# Mutating a minibinder against a DUF5655 domain protein

The target is a DUF5655 domain-containing protein from Bacteroidota.

Target sequence: MWICPLCNHSFSRENQYHSCNDRTLESFLERRKPEIAELFYYFIDQYKQIGDFEVHPAKTQIGFGAKIRFGYIPRVGKEFIDVALTLPRKYEDNLCFHRIGEVPGIEIYQHYLRLMHKDDINDEVKKYMKLALDYGNKEFNDW

Starting binder sequence: DDDRYLYVFVERYDDDDDLIDQDPLPFDPENDDDDFGDDFIERYIDFDFKDNGDYVTVSVNGQTVELTPNGDYERFYFYDDDGNKIRITVYLV

Here is the predicted structure of the unmutated complex.
């Protein structure tokens, strides 16, 4: 892990090429409603209570990584946050995911949640958040 | 249709073929912010795309392909400066 001395962002490689100014949580949440920014930080806090991981702000999305990346926030709307959990199986026997995306030719499935309120981060959602983090730590064992 | 997403899924493997990184990068083809979501991918990938209506043209390090919505995908292979293997899968949803 490398921390840029100019912007203090962490990266996987020493001297990793990047733009220092437009890759922060503040820039990602700029112009969002305060309620949505609060929901975002609440989600991160809840995930940090499940286990350790790194938050990687990018230009248009936020990634979550442990040994490998296991999730991301592809979009923040006016009244919602979309979260994708990366898992090596489809989890279809639930009510949390509004979409499961397949990566063609790869056994990886992106499970999409839409969060509109703090209560959407319930025990069932947290179960899948834990499973994705286990996958990110190369410790997935829910076959 | 109007709400297509171009996905770029990036995998990086060390020389023991262990997966050391992966990055699912969804792009809205109507958004001309063509930056990847992870800085280290930008270092190795000269990525560009163009929405032509019925198909999307994607260029990855000078290799060009055309994608259509019905589950078509293309795959590209590179090495980074440290000799890690990079596999890139591009597809429309």

Every structure and binding outcome here was predicted by computer, and none was measured.

1. The first design changed binder Asp23 to Glu and Asp39 to Leu. These aspartates had formed salt bridges with target Arg69 and Arg23, respectively. Predicted binding was essentially unchanged, and the starting binder remained the parent sequence. Glu23 preserved its bridge, while Leu39 only grazed target Ala58, suggesting that the bridge from position 39 mattered little at this stage.

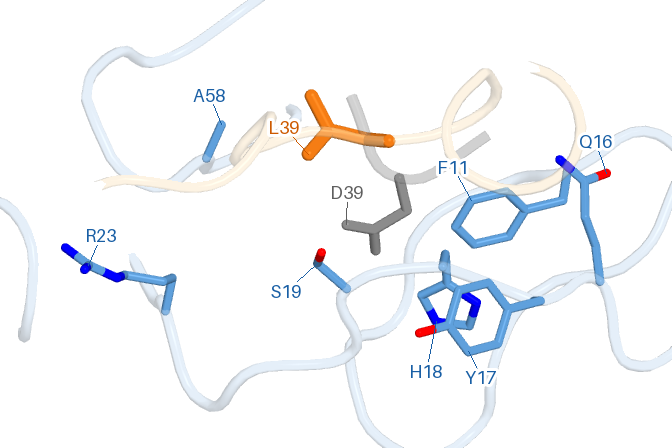
Asp39 to Leu near target Arg23 and Ala58, with the old side chain gray, the new one orange and target residues blue. Here and below, any dashes link polar atoms that lie close in one sampled model; the text counts only contacts that most of the models share.

2. Next came Ile20 to Leu and Pro24 to Leu, in the binder's second strand. Ile20 had brushed target Lys67 and Ile68, and Pro24 had rested against target Tyr72 and Gln110. This design ranked far higher and became the parent sequence. Leu20 stayed peripheral, but Leu24 made backbone hydrogen bonds to target Gln61 and Tyr72. Proline lacks a backbone NH and suits strands poorly, so its removal is the likelier cause, though it was not tested alone.

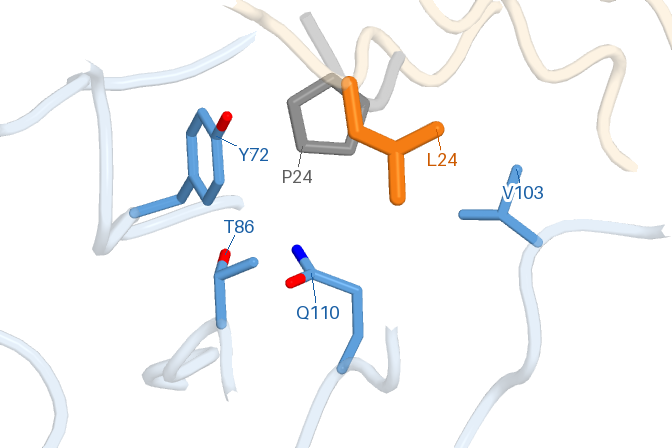
Pro24 to Leu, with target Tyr72 and Gln110.

3. Three binder mutations were combined: Asp35 to Tyr, Asp38 to Tyr and Asp46 to Gln. On the target, Asp35 had engaged Tyr17, His18, Ser19 and Arg23, Asp38 had skimmed Arg23, and Asp46 had bonded to Ser12 and Arg13. Predicted binding was reduced, so none was kept. The binder shifted, and although Tyr38 met target His56 and Arg69, Tyr35 and Gln46 made little or no contact. Losing salt bridges to Arg23 and Arg13 probably contributed.

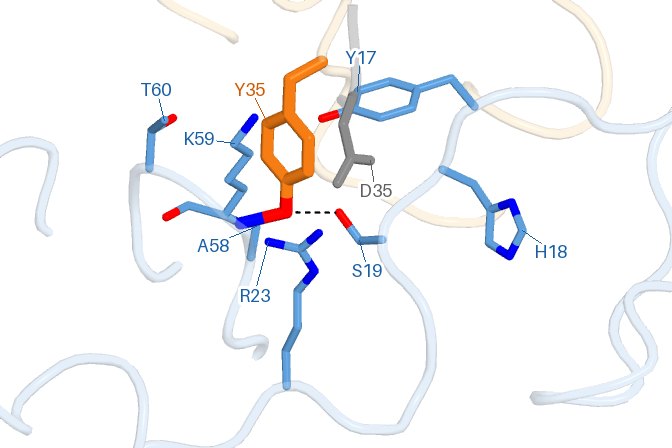
Asp35 to Tyr near target Tyr17, Ser19, Arg23 and Thr60, with the old binder overlaid on the new pose.

4. Binder Asp23, which bonded to target Arg69 and Tyr72, became Leu. Binder Arg75, which hydrogen-bonded to the backbone of target Pro104 and lay against Ile106, became Phe. The pair was inferior by the score and was dropped. The new side chains still touched Arg69 and Ile106, but neither can form hydrogen bonds, and either loss could explain the result.

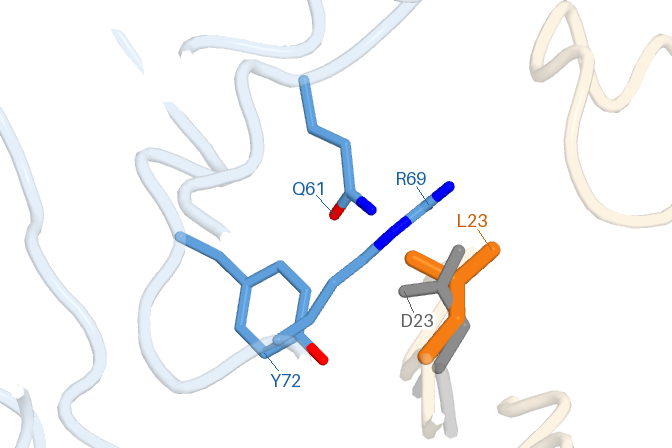
Asp23 to Leu, with target Gln61, Arg69 and Tyr72.

5. This design took binder Asp23 to Thr and Pro26 to Asp. Asp23 still had its links to target Arg69 and Tyr72, and Pro26 sat against target Gln61. Predicted binding improved, giving a new parent sequence. Thr23 hydrogen-bonded to Arg69, Asp26 paired with target Arg75, and binder Phe36 gained a backbone bond to target Lys59. Position 23 evidently did not require a charge. Introducing strand-friendly threonine and removing another proline may both have helped.

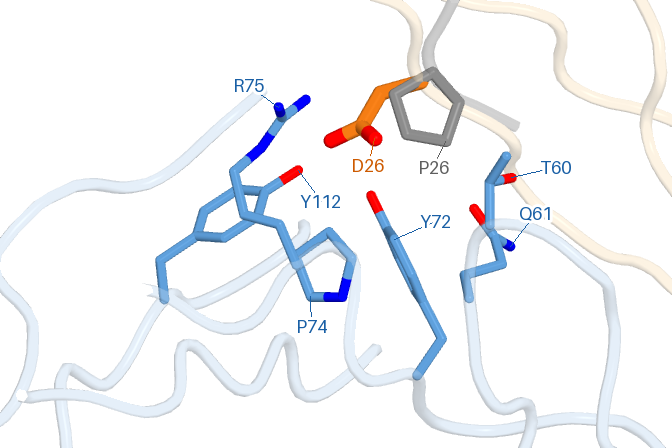
Pro26 to Asp, with target Gln61, Tyr72, Pro74 and Arg75.

6. In the binder's helix, Phe40 went to Asp and Ile41 to Leu. Phe40 had only grazed target Arg69, and Ile41 had no lasting contact. The result was superior by the score, and both were carried forward. Asp40 formed a salt bridge with Arg69, while Leu41 stayed off the target. Charge pairing is a plausible reason, although leucine's preference for helices could also have counted.

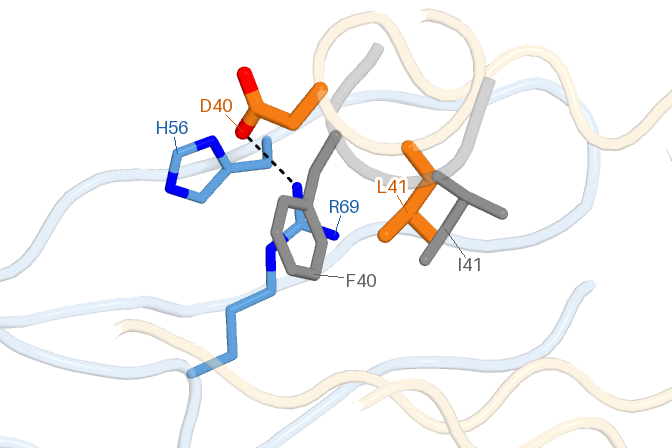
Phe40 to Asp and Ile41 to Leu, with target His56 and Arg69.

7. The binder mutations here were Glu11 to Ala and Asn61 to Asp. Glu11 had lightly touched target Ile106, and Asn61 had a backbone hydrogen bond with target Arg13. The design ranked far lower and was discarded. Asp61 gained a salt bridge to Arg13, but Ala11 made no contact, the binder moved, and its Asp33 and Asp35 lost contacts with target Tyr17. The rearrangement apparently outweighed the new bridge.

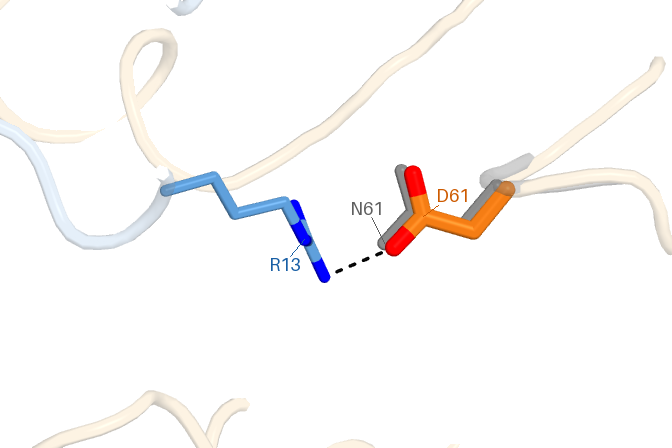
Asn61 to Asp beside target Arg13, with the old binder overlaid on the new pose.

8. Binder Leu20, at the fringe of target Lys67 and Ile68, was changed to Glu, along with Glu42 to Gln. Glu42 had contacted target Phe11 and Ser12 and formed a salt bridge with Arg23. Predicted binding fell, and the parent sequence stood. Glu20 remained marginal. Gln42 kept the neighbouring contacts and added a bond to target Ser10, but offered Arg23 only a neutral hydrogen bond, which may have been the cost.

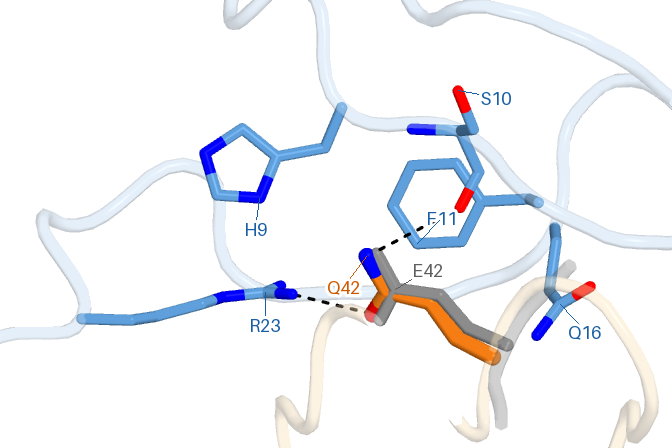
Glu42 to Gln, with target Ser10, Phe11 and Arg23.

9. Binder Gln22 to Asn, Asp26 to Ile and Thr68 to Ser were tried together. Gln22 had hydrogen-bonded to target Tyr135 and the Arg69 backbone. Asp26 by then only skirted target Gln61, Tyr72 and Pro74, and Thr68 was off the interface. The combination ranked lower and was set aside. Ile26 leaned on target Pro74 and Tyr112, and Ser68 touched nothing. The shorter Asn22 held Arg69 but no longer reached Tyr135, a possible source of the decline.

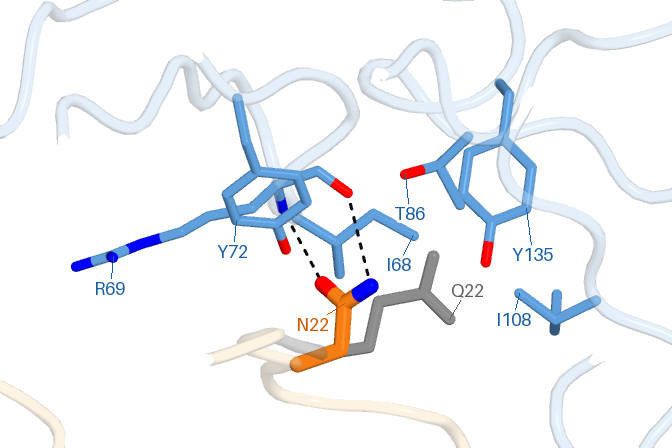
Gln22 to Asn, with target Ile68, Arg69 and Tyr135.

10. Three binder loop positions changed: Asp32 to Glu, Asp34 to Asn and Gly62 to Ala. Asp32 had no stable contact, while Asp34 and Gly62 grazed target Tyr17 and Arg13, respectively. This version was inferior by the score and was not retained. The replacements were similarly peripheral, so their contacts do not explain the outcome. Farther away, binder Gln22 and Leu24 lost bonds to target Arg69 and Gln61, hinting at an indirect effect.

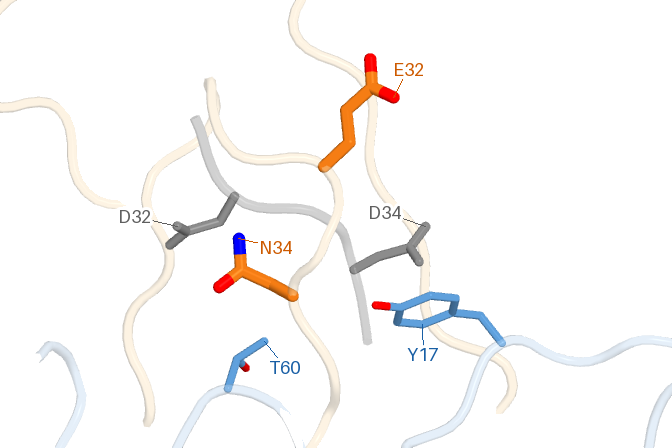
Asp34 to Asn and Asp32 to Glu near target Tyr17 and Thr60, with the old binder overlaid on the new pose.

11. Another design combined binder Asp26 to Glu, Gly37 to Val and Glu42 to Tyr. Asp26 was only loosely engaged, Gly37 bonded through its backbone to target Arg23, and Glu42 contacted target Phe11, Ser12 and Arg23. Predicted binding was reduced, leaving the parent sequence in place. Glu26 gained salt bridges to target Arg75 and Arg99, but Val37 lost contact and Tyr42 merely brushed target Gln16. Letting go of Arg23 probably outweighed the gains.

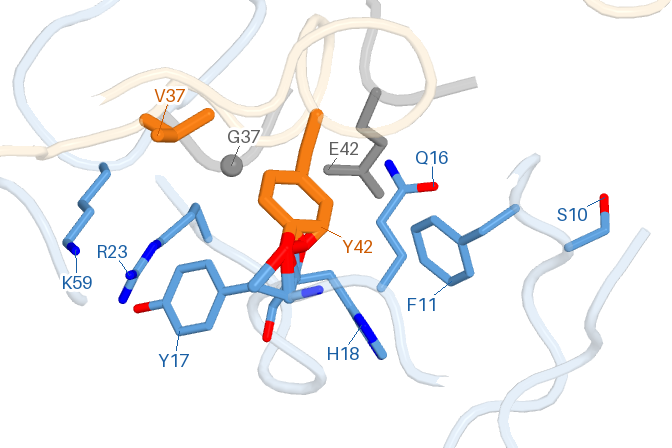
Glu42 to Tyr and Gly37 to Val, with target Phe11, Gln16 and Arg23.

12. Binder Phe27 went to Leu and Phe36 to Ile. Phe27 had skimmed target Thr60, and Phe36 had paired its backbone with target Lys59 and Thr60. The ranking was about level, so neither was adopted. Leu27 settled against Thr60, whereas Ile36 lost the backbone bonds. Gains and losses may have cancelled.

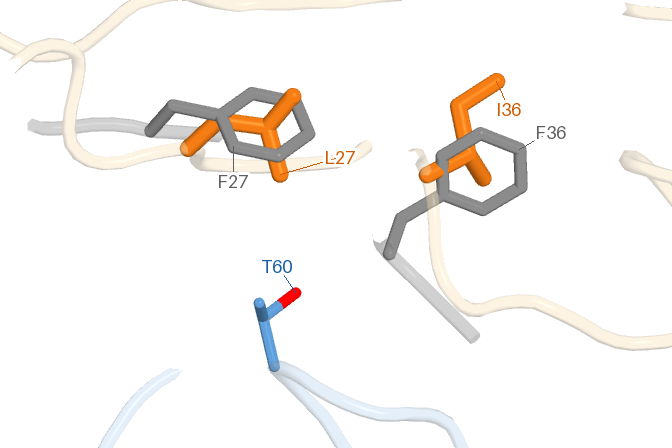
Phe36 to Ile and Phe27 to Leu beside target Thr60.

13. The next binder mutations were Phe9 to Tyr, Leu24 to Met and Asp81 to Glu. On the target, Phe9 had covered Val103, Ile106 and Ile108, Leu24 had contacted Gln61, Tyr72 and Gln110, and Asp81 had brushed Met1. The design ranked higher and became the parent sequence. Tyr9 and Met24 kept the same partners, and Glu81 had none. Binder Gln22 and Asp26 gained packing against target Thr86 and Tyr72, respectively. A subtly better fit is possible, but no single mutation can be credited.

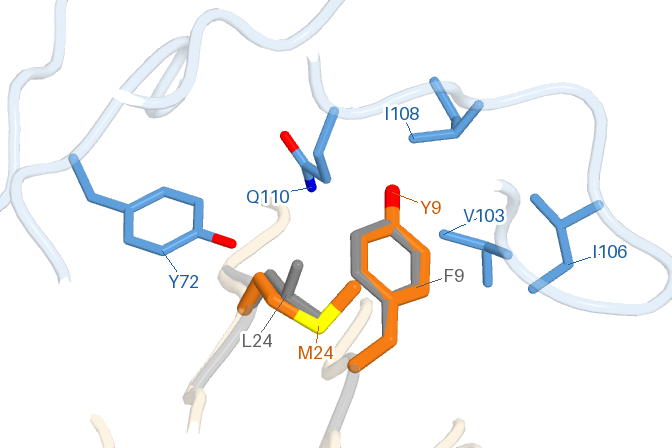
Phe9 to Tyr and Leu24 to Met near target Tyr72, Val103, Ile106, Ile108 and Gln110, with the old binder overlaid on the new pose.

14. Binder Asp21 to Asn was joined by Glu81 to Lys and Arg87 to Tyr. Asp21 had touched target Ile68 and bonded to the Arg69 backbone, Glu81 was free, and Arg87 lay against target Ile106. Predicted binding declined, and the mutations were dropped. Asn21 kept its contacts and Lys81 grazed target Met1, but Tyr87 left Ile106. That loss, or removing acids opposite a basic surface, could be responsible.

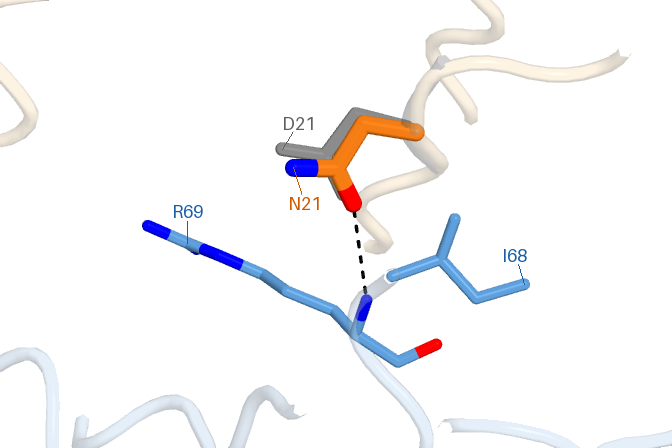
Asp21 to Asn near target Ile68 and Arg69, with the old binder overlaid on the new pose.

15. In the binder's second strand, Asp21 became Ser and Leu25 became Tyr. Asp21 had engaged target Ile68 and Arg69, and Leu25 had rested on target Gln61. The pair was far inferior by the score and was abandoned. Ser21 retained only a faint contact with Ile68, Tyr25 moved to target Tyr72, and the binder repositioned, with its Gln22 losing the bond to Arg69. A lost anchor, a bulky ring or both may have unseated the strand.

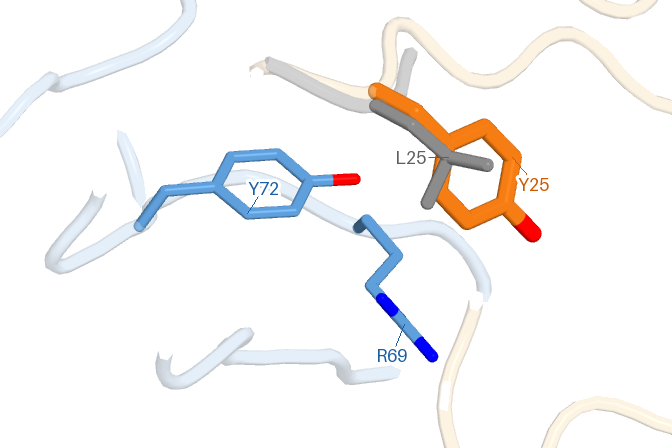
Leu25 to Tyr near target Arg69 and Tyr72, with the old binder overlaid on the new pose.

16. Binder Asp26, now hydrogen-bonded to target Tyr72 and Tyr112, was changed to Trp. Binder Asp39, which formed a salt bridge with target Arg23, was changed to Ser. The design ranked lower, so the parent sequence was kept. Trp26 spread across target Gln61, Tyr72, Pro74, Ala84, Gln110 and Tyr112, while Ser39 touched target His9. Binder Asp21 and Gln22 lost contacts, so the large ring may have disturbed the strand, though the missing bridge could also matter.

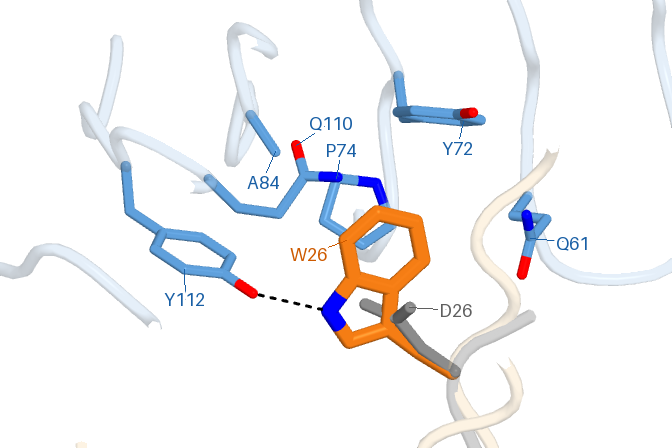
Asp26 to Trp, with target Gln61, Tyr72, Pro74, Ala84, Gln110 and Tyr112.

17. Binder Leu20 to Ile was paired with Asp39 to Asn. Leu20 had brushed target Lys67 and Ile68, and Asp39 had paired with target Arg23. Predicted binding was reduced, and neither was kept. Ile20 stayed marginal, Asn39 lay against target His9 and Arg23, and binder Glu42 also lost its bridge to Arg23. The charge at 39 may have mattered more here than in design 1, but the contribution of Ile20 is unresolved.

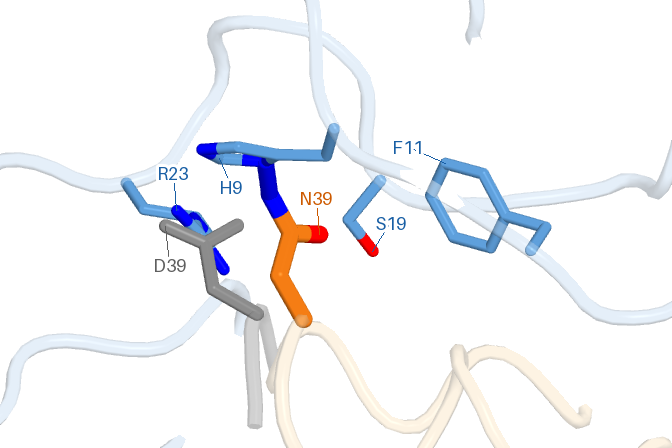
Asp39 to Asn, with target His9 and Arg23.

Design 13 was the best overall, ranking far above the starting binder with a confidently predicted interface. It carried Tyr9, Leu20, Thr23, Met24, Asp26, Asp40, Leu41 and Glu81.

Final binder sequence: DDDRYLYVYVERYDDDDDLLDQTMLDFDPENDDDDFGDDDLERYIDFDFKDNGDYVTVSVNGQTVELTPNGDYERFYFYDEDGNKIRITVYLV

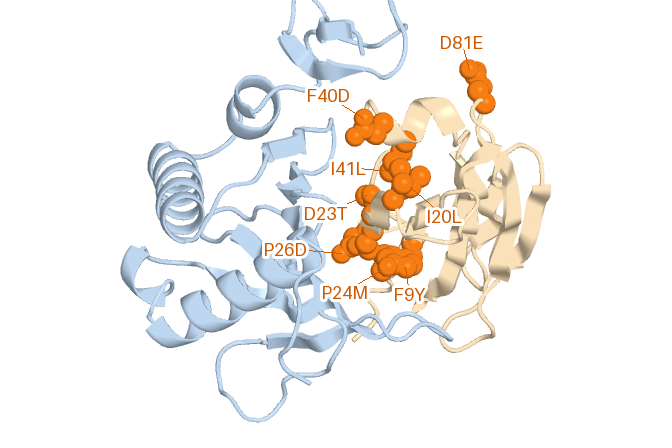
The final complex, with the target pale blue, the binder pale orange and side chains that differ from the start as orange spheres.

Mutations always came in groups, so preferences at single positions are inferences. The predictions favor a proline-free binder strand from 21 to 26, running along target Gln61, Ile68, Arg69 and Tyr72. It did best with Asp21, a Gln22 long enough to reach target Tyr135, a small polar Thr23, hydrophobic Met24 and Leu25, and Asp26 to accept hydrogen bonds from target tyrosines.

They also favor an acidic loop and helix, with binder Asp33 and Asp35 facing target Lys59, Asp38 and Asp40 facing Arg69, and Asp39 and Glu42 facing Arg23. Binder Phe36 and Gly37 supply backbone pairing with target Lys59. The target's hydrophobic patch from Val103 to Ile108 suits aromatic rings at binder positions 9, 73 and 91, flanked by the long side chains of binder Arg75 and Arg87.

The predictions argue against neutralizing binder Glu42, stripping several acids at once, or putting bulky aromatics at 25 and 26. An extra salt bridge or broader contact was not enough when it came at the expense of existing anchors.